Researcher: Which surface does the binder cover on this target, a DUF3168 domain-containing protein from Sphingomonas?

Modeller: A patch of strands and the neighbouring loops. All structures and binding effects we discuss are computed predictions, not measurements.

Researcher: The target sequence is: MSAGAVLYAATLAHLRRRTRVFAAPPLRAAMPRVTLDDPMLGAADASGVSGRVGTIAVTYTDVGEQPERLRALIVAVETAMETMPADLGAEGWRLAGLRLARSRLVRGKAEHWIGTSTFAVRMFRIN

The starting binder, a 75-residue minibinder, is: NPEVEFLWKALRELRENKELTKEEKKKKATALVRRTIRGIDKVAEEPPSEETREIKKSLHELLNQLLALLEEIQQ

In silico complex, binder last:
């Protein structure tokens, strides 16, 4: 498994214990919808250590005049991420850091609301 | 927390010791990474509290500084 796949699987499992999260948007899902996006990782190796740095993001979508349901989901997800386990559960990968880098909520067309929580991540594995 | 204090002291001493070879420094830094990991795992077994949150935060900061040292050695 790639480092990104390990991070994705661990994050998905962690979030699903707390809220409904989709791995990919379903074609006909009810709103509101929470989707975990694929990580974007680059190499950050060190002596005797494999490393990756980058981001993992959660996307939220809802419809309505006001995004109250979406604001609640954003808080729930961002709070759940604070307790992400450091041991990612596969192939020796661990989190060295995870922090909220950006939280954004915008109104799209036709009363759609789109939110994004972007988390900066550093992960490593001792070789 | 005595383990946290020990680990920070050990990192400081490792950085200040100019007599160590790259290989010796790598070996010592890697051992501290493993010990820091054990500390993080031990704290994760405890009930959440403000104290455990602060200890975990300090251990992750220490871990990141150890990883930065290992990056410097690779250079």
């Amino acid at each position: 498994m790639s480092a990104g796949a390990v991070l994705y699987a661990a994050t998905l499992a962690h979030l699903r214990r707390r809220t409904r999260v989709f791995a990919a948007p379903p074609l006909r899902a009810a709103m509101p919808r929470v989707t975990l996006d694929d990580p974007m990782l680059g190499a950050a190796d060190a002596s005797g250590v494999s490393g990756r740095v980058g981001t993992i993001a959660v996307t939220y979508t809802d419809v309505g005049e006001q995004p109250e349901r979406l604001r609640a989901l954003i808080v729930a997800v961002e709070t759940a991420m604070e307790t992400m386990p450091a041991d990612l559960g596969a192939e020796g990968w661990r989190l060295a850091g995870l922090r909220l880098a950006r939280s954004r909520l915008v109104r799209g067309k036709a009363e759609h609301w789109i939110g994004t929580s972007t988390f900066a991540v550093r992960m490593f594995r001792i070789n | 927390n005595p383990e946290v204090e020990f680990l920070w002291k050990a990192l400081r001493e490792l950085r200040e010791n100019k007599e160590l070879t790259k290989e010796e420094k790598k070996k010592k830094a890697t051992a501290l990474v493993r010990r820091t990991i054990r500390g993080i795992d031990k704290v994760a077994e405890e009930p959440p509290s403000e104290e455990t949150r602060e200890i975990k935060k300090s251990l992750h900061e220490l871990l990141n500084q150890l990883l930065a040292l290992l990056e410097e050695i690779q250079q």

How do they meet?

Modeller: Through the binder's helices 2 and 3. Helix 2 lies against target R94, F124 and I126. Helix 3 crosses target A96, F124, R122 and V49, and ends beside the loop holding A46 and S47.

Researcher: Does I40->V + D41->E, in helix 2, favour binding or disfavour it?

Modeller: It is predicted to disfavour it strongly. Binder I40 only grazes target A86 and R94, while D41 forms a salt bridge with R94. The variant cannot be placed reliably on the target. Glutamate keeps the charge but may reach too far, though the smaller valine could also be responsible.

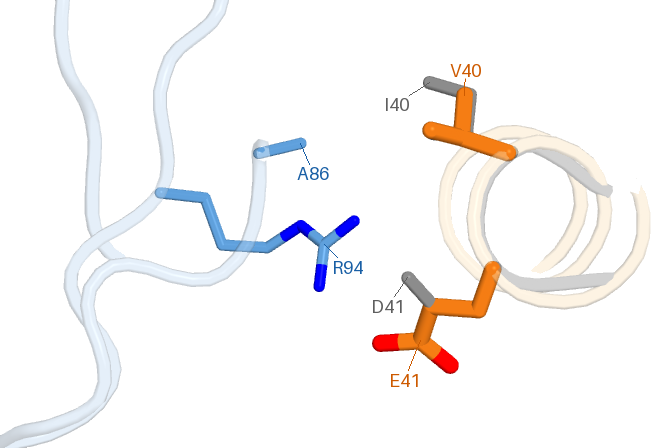
I40->V + D41->E laid onto the earlier design's pose near target A86 and R94, with old side chains gray, new ones orange and target residues blue. Throughout, dashed lines are the polar contacts of just the one model drawn; a bond that most other predictions lack is treated as absent in the text.

Researcher: How should H60->Y, in helix 3, rank against the running best?

Modeller: Far above it in predicted binding. The histidine hydrogen-bonds to the backbone of target A96, whereas tyrosine rests against that residue. A broader aromatic face apparently suits this small, nonpolar spot better than the polar contact does. Y60 is carried forward in the new running best.

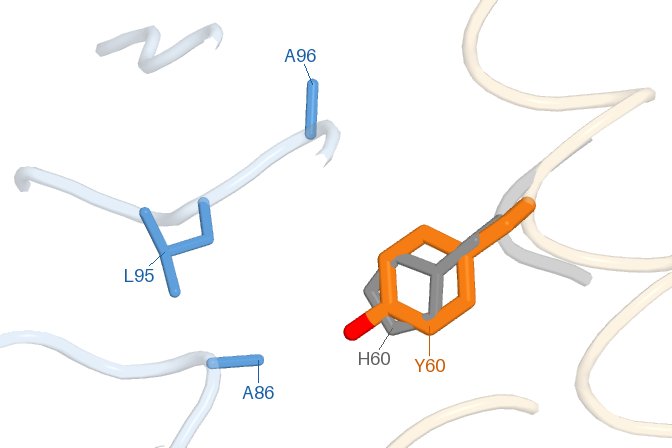
H60->Y beside target A86, L95 and A96.

Researcher: Is I37->F harmful or helpful to the complex?

Modeller: Very harmful, by prediction. Binder I37 lies against target R94 and F124. Phenylalanine keeps both and reaches I126 too, but far away binder Q74 loses a hydrogen bond that the running best makes to the backbone of target D45. The bulkier ring may shift how the whole binder sits.

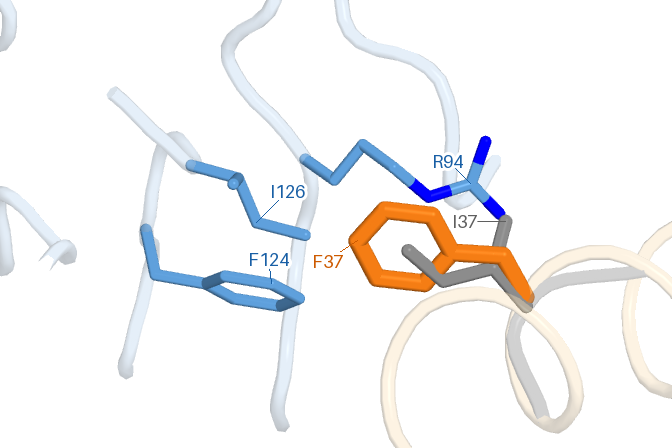
I37->F with target R94, F124 and I126.

Researcher: Characterise the binding outcome of E71->Y.

Modeller: Predicted binding is greatly impaired. Late in helix 3, E71 touches target A46 and forms a salt bridge with R122. The uncharged tyrosine meets target A44 instead. Binder L67 also loses R122, and L70 and I73 lose target S47, suggesting that the glutamate helps seat this end of the helix.

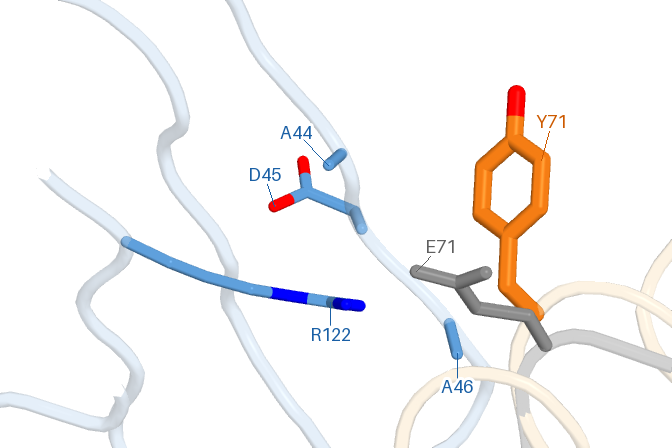
E71->Y among target A44, D45, A46 and R122.

Researcher: Does K26->G + Y60->R favour binding or disfavour it?

Modeller: The prediction is heavily against it. K26, in helix 2, leans on target S47, and Y60 on A96; neither replacement holds a lasting contact. Binder N64 also loses its hydrogen bond to target R122, and Q74 its bond to D45. Glycine can loosen a helix and arginine lacks the aromatic ring, so either may contribute.

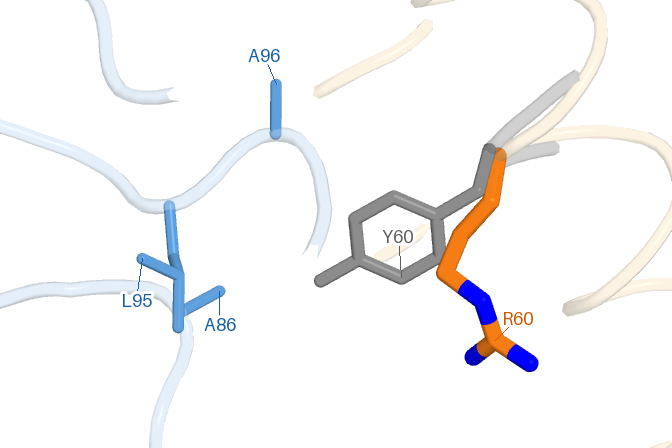
Y60->R near target A86, L95 and A96.

Researcher: Where should N64->D rank against the running best?

Modeller: Far below it, with no dependable complex predicted. In the middle of helix 3, N64 hydrogen-bonds to target R122 and the backbone of A96. Aspartate looks attractive beside an arginine, but it cannot donate a hydrogen bond as the amide can, which may be what the backbone contact needs.

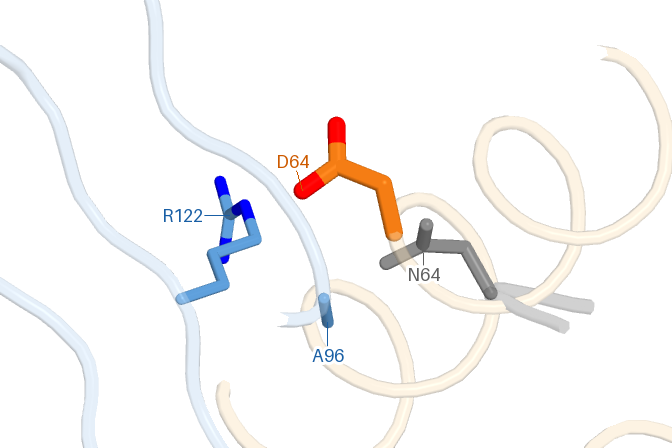
N64->D with target A96 and R122.

Researcher: Is R34->K harmful or helpful?

Modeller: Neither; it is predicted to be roughly neutral. Both side chains extend from helix 2 to rest on target I126, which probably needs only their hydrocarbon stems. The running best keeps R34.

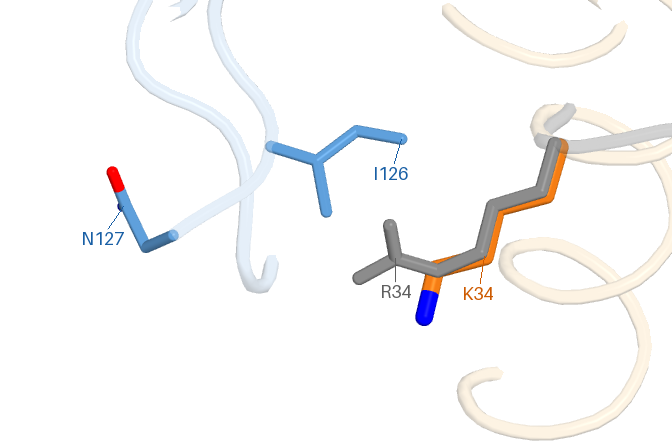
R34->K beside target I126 and N127.

Researcher: And how would you characterise R34->W?

Modeller: Computed binding is essentially unchanged. Tryptophan also contacts target I126, so neither the positive charge nor a particular shape seems necessary here. R34 again stays.

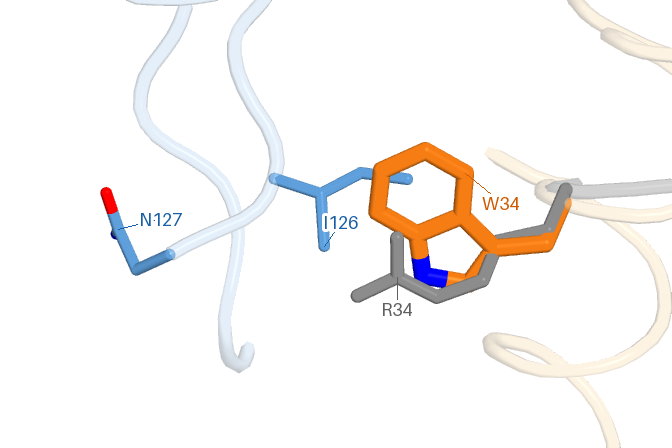
R34->W beside target I126 and N127.

Researcher: Does K26->Q + E71->I favour binding or disfavour it?

Modeller: Neither, it seems from the prediction. Glutamine turns the binder's touch on target S47 into a hydrogen bond to its backbone. Isoleucine gives up target A46 and the R122 salt bridge for contact with A44, while binder L70 and I73 lose S47. A gain may be offsetting a loss. Neither mutation is kept.

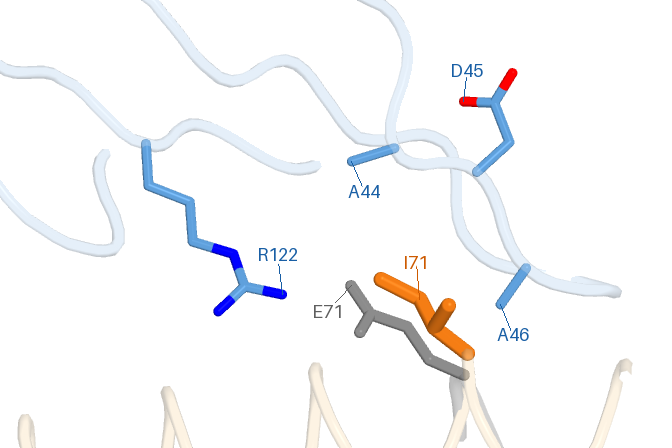
E71->I among target A44, D45, A46 and R122.

Researcher: How should L63->F rank against the running best?

Modeller: Far lower in predicted binding. L63, in helix 3, nestles against target A96 and F124, and with phenylalanine no convincing arrangement emerges. The rigid ring is probably too large for that space.

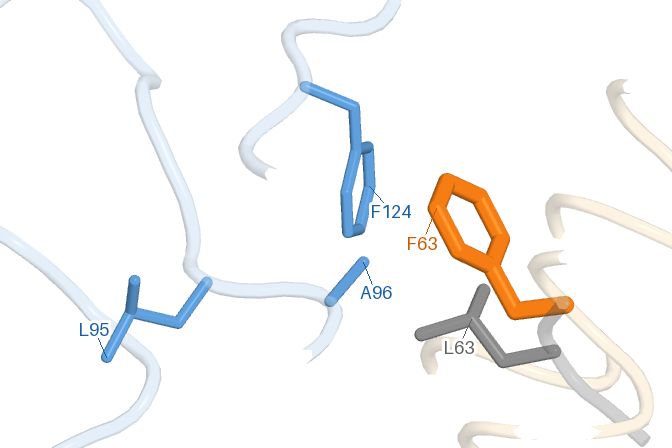
L63->F with target L95, A96 and F124.

Researcher: Is K26->L + L70->E harmful or helpful?

Modeller: It is expected to be severely harmful. Binder K26 touches target S47, and the backbone of L70 hydrogen-bonds to the backbone of S47. The variant's position on the target becomes uncertain. Replacing leucine with a charge may unsettle the packing beside this loop, but the two mutations cannot be separated.

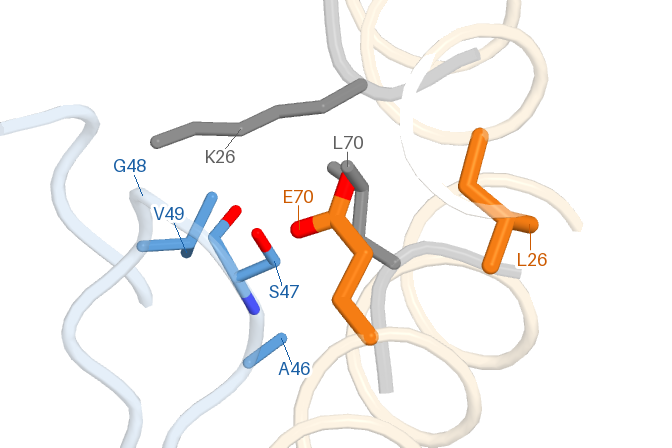
K26->L + L70->E laid onto the earlier design's pose, by target A46, S47, G48 and V49.

Researcher: Characterise the outcome of E71->I alone.

Modeller: Impaired binding is predicted. Isoleucine again trades target A46 and the R122 salt bridge for A44. Binder L70, I73 and Q74 lose contacts with target S47, although K26 gains a hydrogen bond to it. This suggests that Q26 compensates in the paired design, and that the glutamate is worth keeping.

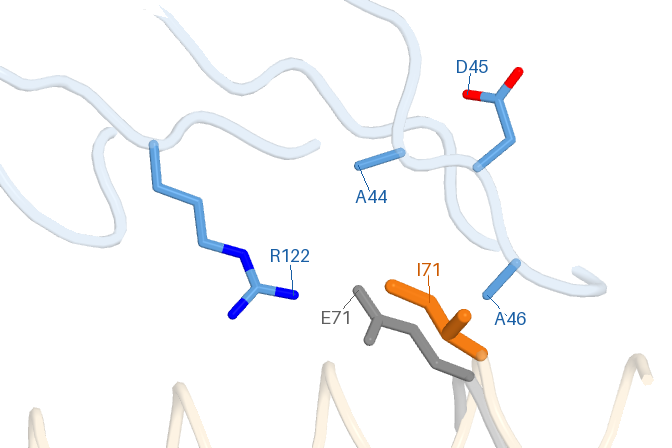
E71->I alone, with target A44, D45, A46 and R122.

Researcher: Does L67->F favour binding or disfavour it?

Modeller: It sharply disfavours modelled binding. L67 fits from helix 3 between target V49, R122 and F124, and the phenylalanine variant finds no trustworthy placement. With neighbours on several sides, there is probably little room for a ring.

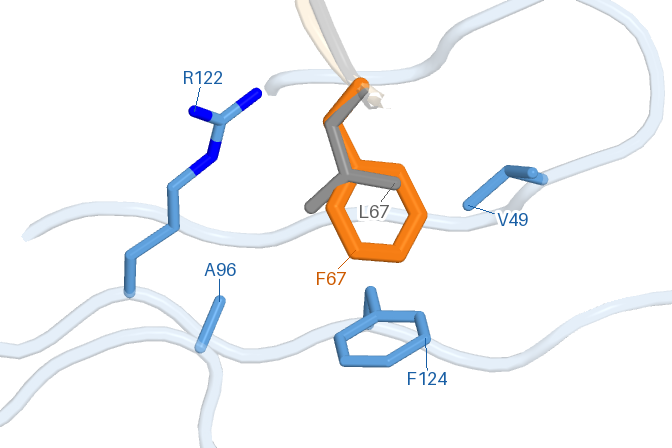
L67->F laid onto the earlier design's pose, amid target V49, A96, R122 and F124.

Researcher: Where should L63->A rank against the running best?

Modeller: Far beneath it, and the predicted docking is unreliable. Alanine is probably too short to fill the space leucine occupies against target A96 and F124. Since phenylalanine also fares badly, the position seems to need a close match in size.

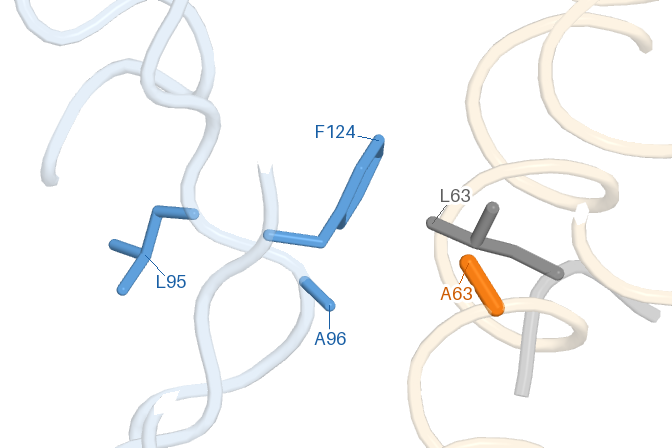
L63->A with target L95, A96 and F124.

Researcher: Is L70->F harmful or helpful?

Modeller: Highly harmful in the prediction, which settles on no clear binding mode. Binder L70 bonds to target S47 through its backbone, which phenylalanine shares, so that contact alone does not explain the result. The side chain may matter for packing the binder's helices together.

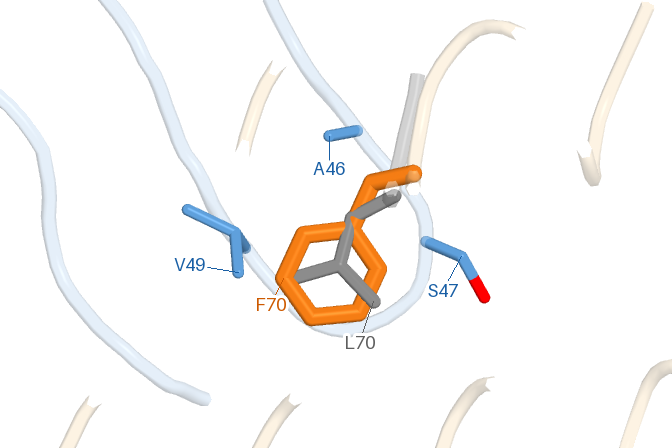
L70->F laid onto the earlier design's pose, near target A46, S47 and V49.

Researcher: Characterise the outcome of Q74->N.

Modeller: Binding is predicted to weaken. At the tip of helix 3, Q74 touches target A46 and S47 and hydrogen-bonds to the backbone of D45. Asparagine keeps the first two contacts but loses the bond, presumably because it is one carbon shorter. Binder I73 also slips off S47.

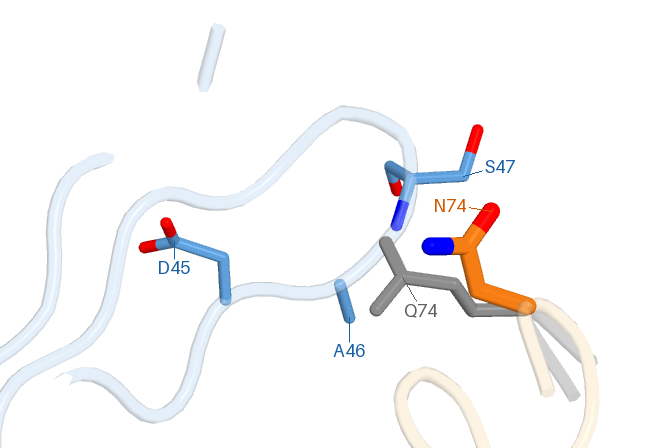
Q74->N beside target D45, A46 and S47.

Researcher: Does V33->I + A44->E, both in the binder's helix 2, favour binding or disfavour it?

Modeller: It favours it, by prediction. Isoleucine contacts target F124 and I126 as valine does, with an extra carbon that may fill the space better. Binder A44 has no persistent contact, whereas E44 reaches the backbone of target A86 with a hydrogen bond. Either could account for the gain, and both join Y60 in the running best.

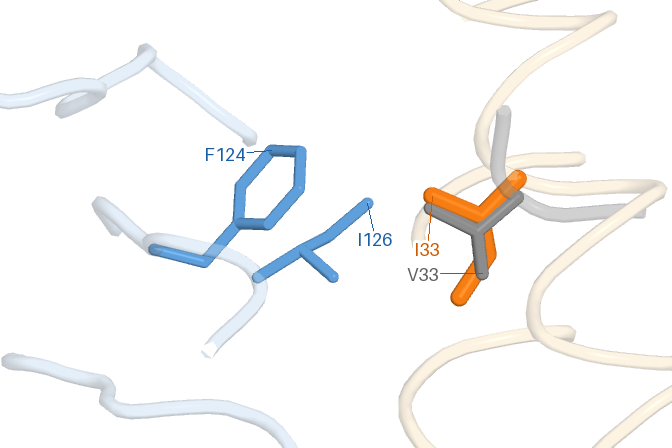
V33->I against target F124 and I126.

Researcher: How should I33->L + L63->R rank against that running best?

Modeller: Far below it in computed binding. L33 keeps target I126 but loses F124. R63 retains the contacts with target A96 and F124 and adds hydrogen bonds to the L95 and A96 backbone, while binder R34 gains one to the backbone of target N127. However, binder E44 loses its bond to A86, Y60 its contact with A96, and N64 its bond to A96. The new bonds seem to displace a better arrangement, though neither mutation can be blamed alone.

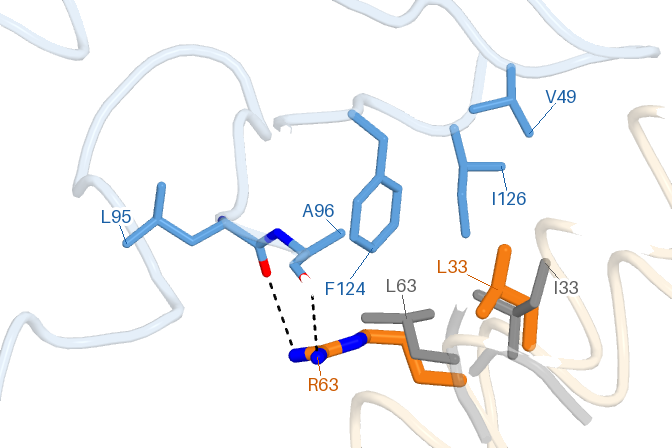
I33->L + L63->R with target V49, L95, A96, F124 and I126.

Researcher: Is L67->W + L70->I harmful or helpful?

Modeller: Very harmful, with no credible complex predicted. Binder L67 normally meets target V49, R122 and F124, and L70 bonds to the S47 backbone. Crowding by tryptophan would fit the phenylalanine result at 67, but the branched isoleucine could also disturb helix 3.

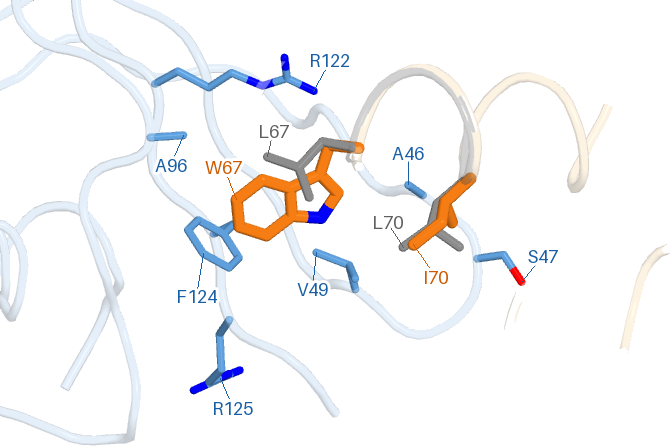
L67->W + L70->I laid onto the earlier design's pose, with target A46, S47, V49, A96, R122, F124 and R125.

Researcher: Which design is best overall?

Modeller: The one carrying V33->I + A44->E + H60->Y. Its predicted binding ranks far above the start, and its interface is modelled with confidence.

Its sequence is: NPEVEFLWKALRELRENKELTKEEKKKKATALIRRTIRGIDKVEEEPPSEETREIKKSLYELLNQLLALLEEIQQ

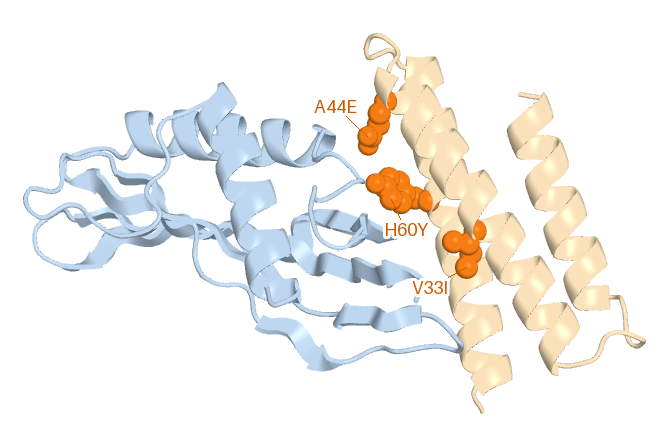
The whole final complex, with the target pale blue, the binder pale orange and side chains that differ from the start as orange spheres.

Researcher: What does this target want from a binder?

Modeller: The predictions favour a closely fitted aliphatic centre: binder I33, I37, L63 and L67 over target F124 and its neighbours, with L70 retained beside the S47 loop. They favour tyrosine at binder 60, against target A96, while position 34 accepts arginine, lysine or tryptophan.

Around that centre, they favour polar groups with suitable reach and bonding: the N64 amide for target A96 and R122, E71 for R122, and Q74 for the loop backbone. D41 facing target R94 and E44 reaching target A86 also belong to the best design, though, like I33, they are only ever changed alongside another residue.

They argue against aromatic rings at binder 37, 63, 67 and 70, shrinking 63 or 74, making 64 acidic, and replacing the acid at 71 on its own. An added contact is a poor guide when it comes at the expense of those already seating the helices.